# Designing a minibinder against a SnoaL-like domain-containing protein

Target sequence: MKLTRNEIKQLLRGWNHAWARHDLDMVMTFFHDDIFFENWTGACIKGVKALRKAWEPWFINHGNFRFLEQETFIDEQHQKVLYRWVLEWPSTEPGFEDKQEIRKGVDVIHFQDGKIINKLTYTKTTIEIDDKRLPLHL

Starting binder: VEEFLESIARQNEALEEDDQRAVRRFIRRVRRAHRRGASPERLERLMRELWSLFMRAIKKQIE

Predicted structure:
């Protein structure tokens, strides 16, 4: 079953809301059981159970992170979204501990049966802290 | 100190293998320093470093 453009827009509003509340249970409701997640390093996680487990530590220790939507491109015919974002969170960079760190990236999101089945993440190779640009480290 | 280390150790199981090993190695370093009577100031510094390492690893898994 395919989502209309308006249904995708509404889903993404709910998605953004779930992340803003730091509510892992709510976030997980958006995923297809066969979700494939690839993070910015290229590491992959498949399936809702494995994904929930991998994300639990971060939602426990979320530090009041904020994802800020910048731009969204919707391909209704192919059920895909390109979602450009800014992430604000407390830095762990030496010498900048707890300073606001800004990251920028995109997600390529695929829908199947009204659920997110692929989430492919790409990020800038630099971060911003106190108006300084620093390299993103593995 | 030990409660802090155990909490990270439990959560570390959710990380990728390379990150798990790095975090586990650092936990052992903090335990050794504690057993050897490191000052409270040194232990706090080591625990902050461990926390930063752990947070960086879990941040990778969300993005």
């Amino acid at each position: 079953m395919k989502l209309t453009r308006n249904e995708i827009k509404q889903l993404l509003r709910g998605w953004n809301h779930a992340w803003a509340r730091h509510d892992l249970d709510m976030v997980m409701t958006f995923f297809h059981d066969d979700i494939f997640f690839e993070n910015w390093t290229g590491a992959c996680i498949k399936g809702v159970k494995a994904l929930r487990k991998a994300w639990e530590p971060w939602f426990i220790n979320h530090g009041n992170f904020r994802f800020l939507e910048q731009e969204t491109f919707i391909d209704e015919q192919h059920q895909k979204v390109l979602y450009r974002w800014v992430l604000e969170w407390p830095s762990t960079e030496p010498g900048f501990e707890d300073k606001q760190e800004i990251r920028k990236g995109v997600d390529v999101i695929h829908f199947q049966d009204g659920k997110i089945i692929n989430k492919l993440t790409y990020t800038k190779t630099t971060i911003e802290i106190d108006d300084k640009r620093l390299p993103l480290h593995l | 100190v030990e409660e802090f280390l155990e909490s990270i150790a439990r959560q570390n199981e959710a990380l990728e293998e390379d990150d798990q090993r790095a975090v586990r190695r650092f936990i052992r370093r903090v335990r050794r320093a504690h057993r050897r009577g490191a000052s409270p100031e040194r232990l706090e510094r080591l625990m902050r470093e461990l926390w930063s390492l752990f947070m960086r690893a879990i941040k990778k898994q969300i993005e």

All structures and outcomes here are computed predictions rather than measurements, so real binding may differ.

1. Would E63D tighten or loosen the binder's grip? E63, its last residue, rests against target W40 and shares a backbone hydrogen bond with it. Likely neither, according to the prediction, so E63 stays. D63 keeps the bond, shifts its packing to target W85 and forms a salt bridge with R103, while binder K59 pairs with target E101. These extra charge pairs bring no clear benefit.

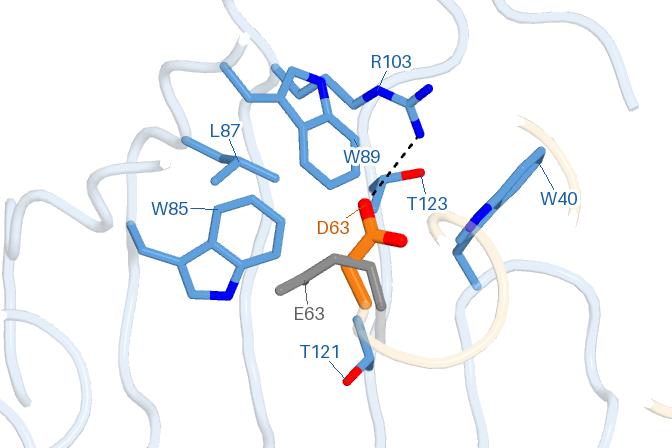
E63D, with the old side chain in gray, the new one in orange and target residues, including W40, W85 and R103, in blue. Each close-up shows one of several predicted models, with close polar atoms joined by dashes; the description keeps to bonds found in a majority of the models.

2. Would K59V make the complex more or less stable? K59, in the binder's third helix, lies against target W58 and W89 and hydrogen bonds to the backbone of P90. More stable, the model predicts, and this becomes the best design so far. V59 touches both tryptophans and target R103. Binder S52 gains a hydrogen bond to the backbone of target T92, and binder M55 reaches target W89. A compact, nonpolar side chain probably lets the helix settle against this aromatic surface.

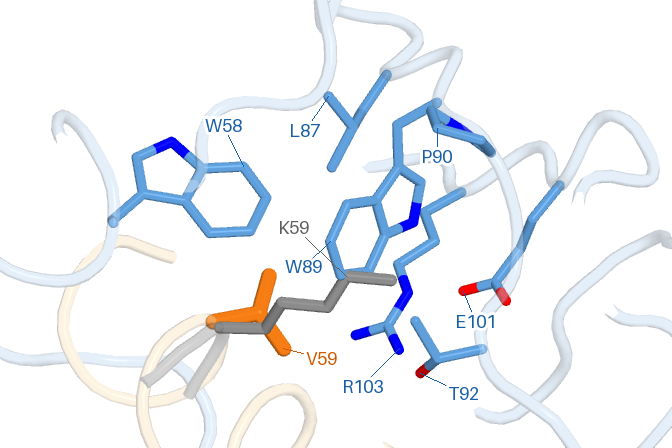
K59V among target W58, W89, P90 and R103.

3. Does E13D help or hurt, given that E13, in the binder's first helix, only grazes target K53? Neither, in the prediction, and the candidate is set aside. D13 has the same charge and the same marginal contact, so its shorter reach probably matters little.

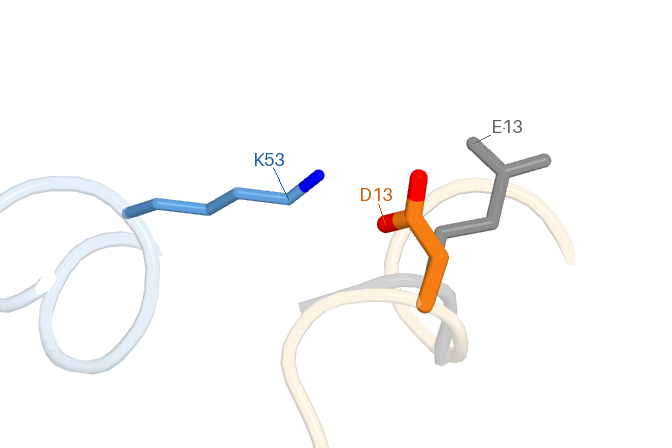
E13D beside target K53.

4. What would you anticipate from I58N, where the binder's isoleucine sits against target P57 and W58? A decline in predicted binding, so I58 stays. N58 touches the same pair, but binder Q61 loses its hydrogen bond to the backbone of target A54. A polar amide is probably a poor partner for these largely nonpolar rings.

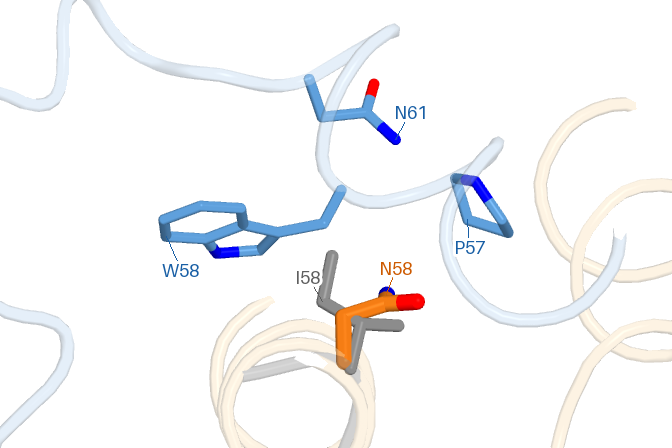
I58N with target P57, W58 and N61.

5. Is Q11D/E13W harmful or helpful to the complex? Binder Q11 leans on target P57 and hydrogen bonds to N61, while binder E13 just brushes target K53. Very harmful, the model suggests, and both replacements are dropped. The binder can no longer be placed reliably, leaving no new contacts to read. Aspartate may disrupt the bond to N61, or tryptophan may crowd the interface edge, but their effects cannot be separated.

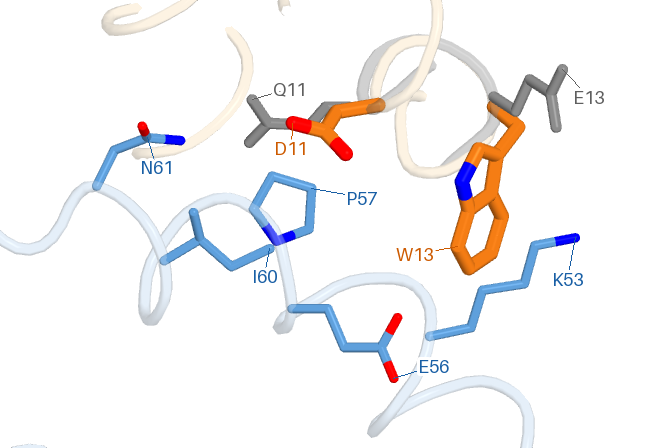
Q11D/E13W overlaid on the earlier design, near target K53, P57 and N61.

6. Can you tell whether V59F affects binding? The binder's valine nestles against target W58, W89 and R103. It seems to: predicted binding weakens sharply, so V59 stays. No dependable bound structure emerges. Phenylalanine might look like a natural partner for tryptophans, but its rigid ring is probably too bulky for a space that accepts valine or a flexible lysine.

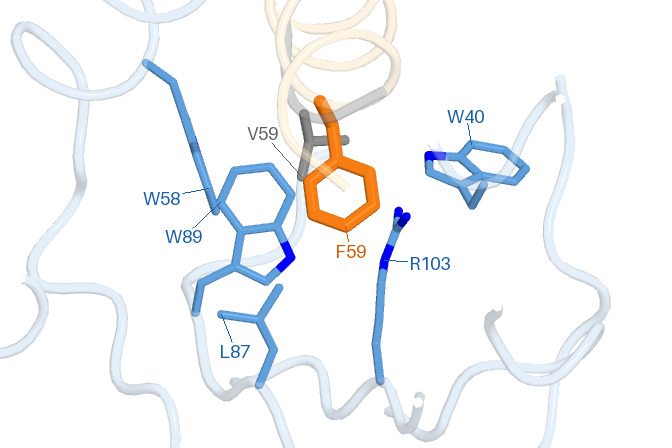
V59F among target W58, W89 and R103.

7. Would I62K tighten or loosen the hold on the target? Binder I62 ends the third helix in an aromatic pocket of target W19, W55, W58 and F59. Loosen it, by the prediction, and the candidate is dropped. The binder adopts a different pose, with K62 only skimming target R21. The likely cause is the cost of burying a charge in that pocket.

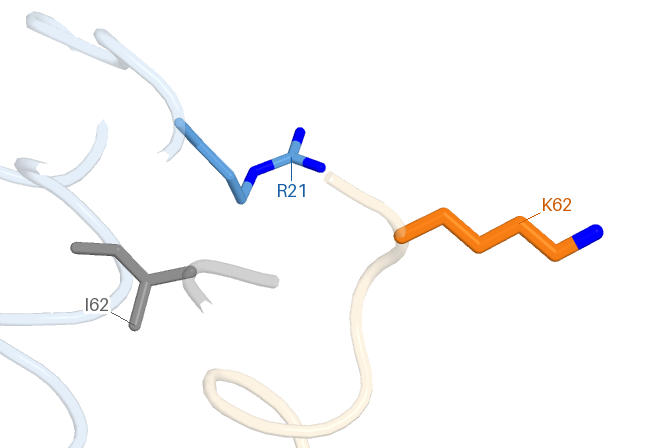
I62K near target R21, with the old binder overlaid on the candidate.

8. With E63H in the binder, would the complex be more or less stable? In the best design so far, E63 bonds to the backbone of target W40, touches W40 and W85, and forms a salt bridge with R103. About equally stable, as modelled, so E63 remains. H63 keeps the backbone bond and both tryptophan contacts, and it touches and hydrogen bonds to target R103. A negative charge appears dispensable here.

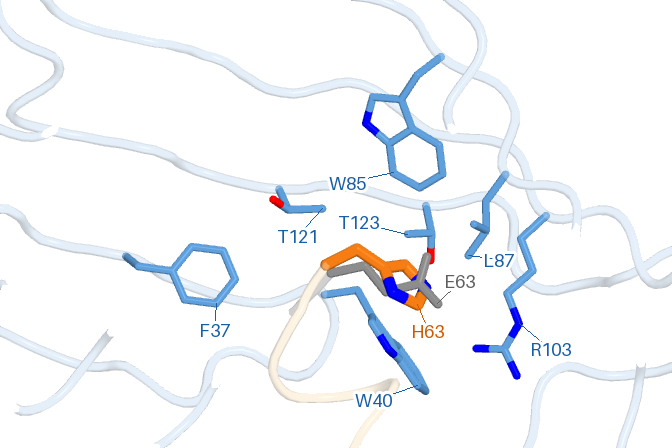
E63H with target W40, W85 and R103.

9. Does I62V help or hurt, trimming the binder side chain held by target W19, W55, W58 and F59? It helps predicted binding and is carried forward. V62 keeps the three tryptophans but loses target F59, and binder Q11 stops leaning on target P57. These losses do not explain the gain, though valine may fit the pocket with less strain.

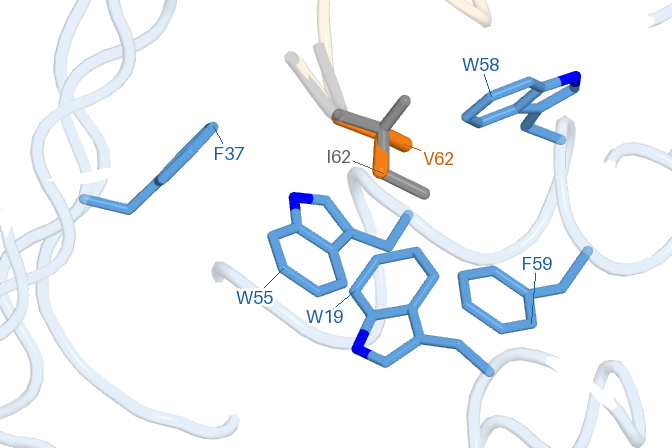
I62V among target W19, W55, W58 and F59.

10. What outcome would you expect from V62L, with the binder's valine now seated against target W19, W55 and W58? A steep decline in computed binding, so V62 stays. The model finds no trustworthy placement for this candidate. Leucine is the same size as the tolerated isoleucine, which points to shape: it branches one carbon farther from the backbone and may collide with the pocket walls.

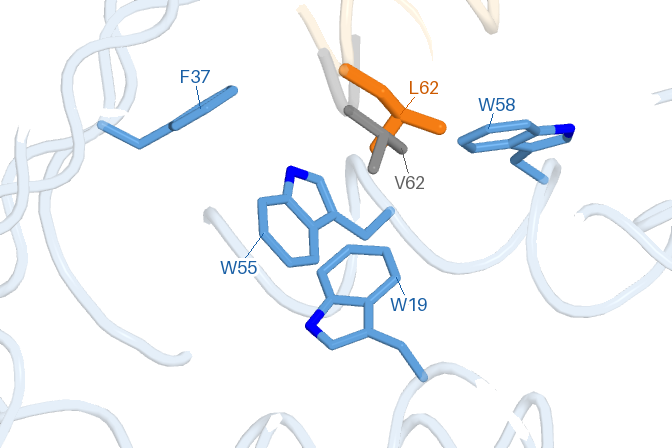
V62L overlaid on the earlier design, with target W19, W55 and W58.

11. Is S52T/Q61L helpful or harmful? Binder S52 hydrogen bonds to the backbone of target T92. Binder Q61 bonds to the backbone of target A54 and, through its own backbone, to W55. The pair is predicted to be very harmful and is discarded, with no reliable complex to inspect. Leucine cannot make glutamine's side-chain hydrogen bond, and threonine is awkward in a helix, so either or both could be responsible.

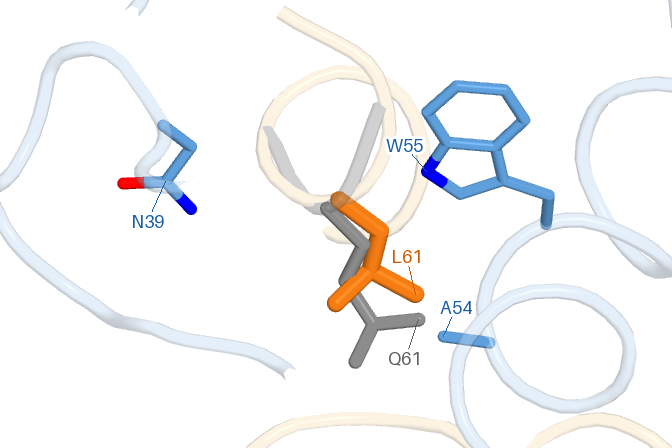
Q61L with target N39, A54 and W55.

12. Does V62A affect binding, given the binder valine's contacts with target W19, W55 and W58? It appears to: modelled binding becomes far weaker, and valine is kept. The binder's position is now uncertain. Alanine's lone methyl group probably leaves too much of the pocket empty.

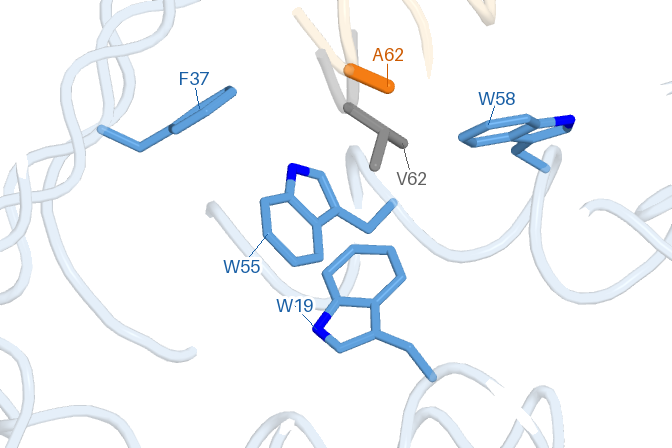
V62A overlaid on the earlier design, with target W19, W55 and W58.

13. Would E63L tighten or loosen the grip? Binder E63 currently has its backbone bond and packing with target W40, plus the salt bridge to R103. Tighten it, the model predicts, giving a new best design so far. L63 keeps the backbone bond and now lies against target W58, F67 and W85. Binder Q61 gains packing against target A54, while binder K60 loses its contact with target W40. Burying leucine among aromatic rings seems to be worth more than the salt bridge, which would also fit the flat results for polar aspartate and histidine.

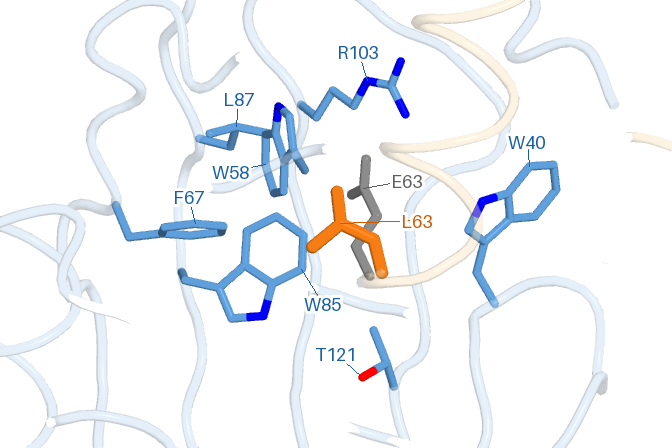
E63L among target W40, W58, F67, W85 and R103.

14. If R56F/V62I went into the binder, would the complex be more or less stable? Binder R56 hardly reaches target H137 and L138, while binder V62 sits among the pocket's tryptophans. Less stable, in the prediction, so neither replacement is kept. F56 settles against target L136, H137 and L138, I62 regains target F59, and binder W51 meets target T92, but binder L63 loses target W58. Isoleucine has already trailed valine at position 62 and may be the cost here, while the effect of F56 alone is unknown.

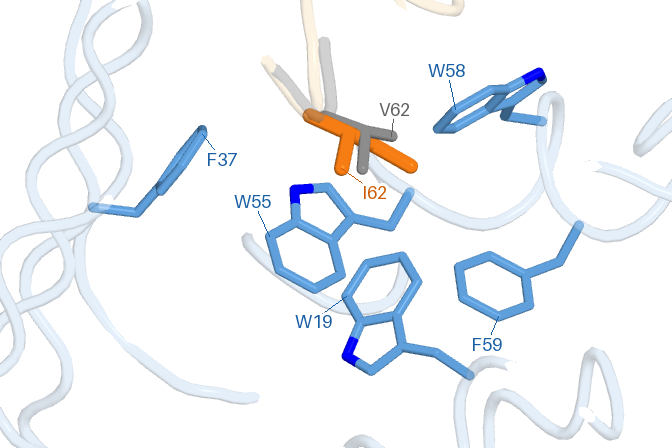
V62I with target W19, W55, W58 and F59.

15. Does S52A help or hurt, when the binder's serine both touches target T92 and hydrogen bonds to its backbone? Neither, as computed, and S52 stays. A52 loses the bond but keeps the contact, suggesting that this hydrogen bond contributes little.

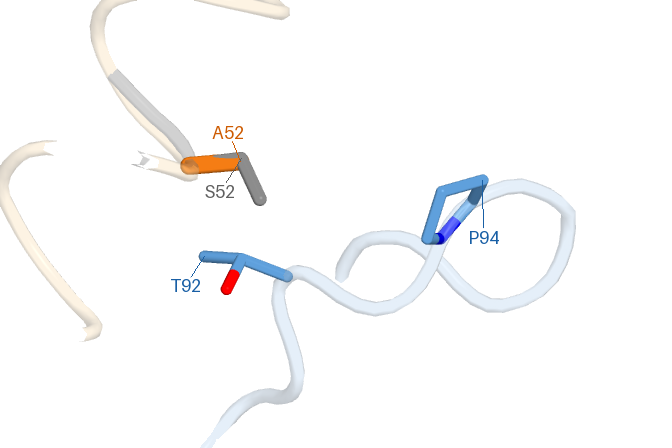
S52A beside target T92 and P94.

16. What would you anticipate from I58A/K60S? Binder I58 contacts target P57, W58 and N61, while binder K60 touches target T41 and bonds through its backbone to N39. An improvement in predicted binding, and both replacements are kept. A58 still meets target P57 and W58. S60 keeps the backbone bond and trades the T41 contact for a hydrogen bond to target W40. Binder W51 and S52 also gain packing against target T92 and P94, respectively. Smaller side chains may seat the helix better, with alanine avoiding the polarity that asparagine brings to position 58, but neither replacement can be credited alone.

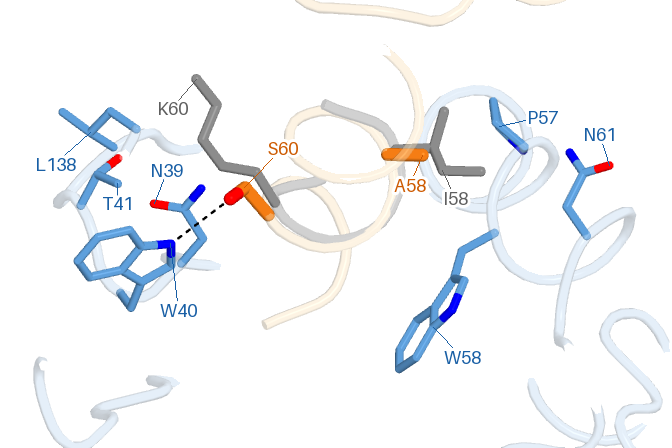
I58A/K60S with target N39, W40, T41, P57, W58 and N61.

That last candidate is the best overall. It carries I58A/K59V/K60S/I62V/E63L, has a confidently modelled interface and is predicted to bind far better than the starting design.

Final binder: VEEFLESIARQNEALEEDDQRAVRRFIRRVRRAHRRGASPERLERLMRELWSLFMRAAVSQVL

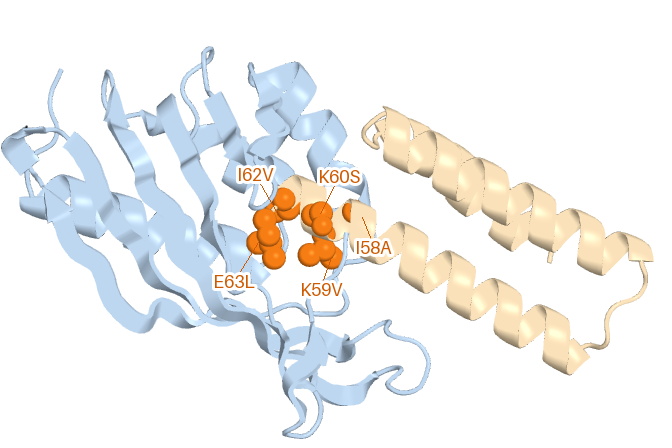
The final complex, with the target in pale blue, the binder in pale orange and side chains that differ from the start as orange spheres.

What does this target want from a binder? The predictions favor modestly sized nonpolar side chains at the end of the third helix, fitted against the target's aromatic rings. Binder position 62 does best with valine against target W19, W55 and W58, and tolerates the similarly branched isoleucine. Position 59 favors valine against target W58 and W89. Position 63 favors leucine against target W58, F67 and W85, with its backbone bonded to W40.

Around this core, the predictions favor alanine at binder position 58 together with serine at 60. Binder Q11 and Q61, which hydrogen bond to target N61 and A54 respectively, look worth keeping, although each is only changed as part of a pair. Conservative replacements at binder positions 13 and 52 make little computed difference.

The predictions argue against a bulky ring at binder position 59, a polar amide at 58, and a charged, undersized or differently branched side chain at 62. Added contacts alone are a poor guide to predicted binding here, and the fit of each side chain appears to matter more.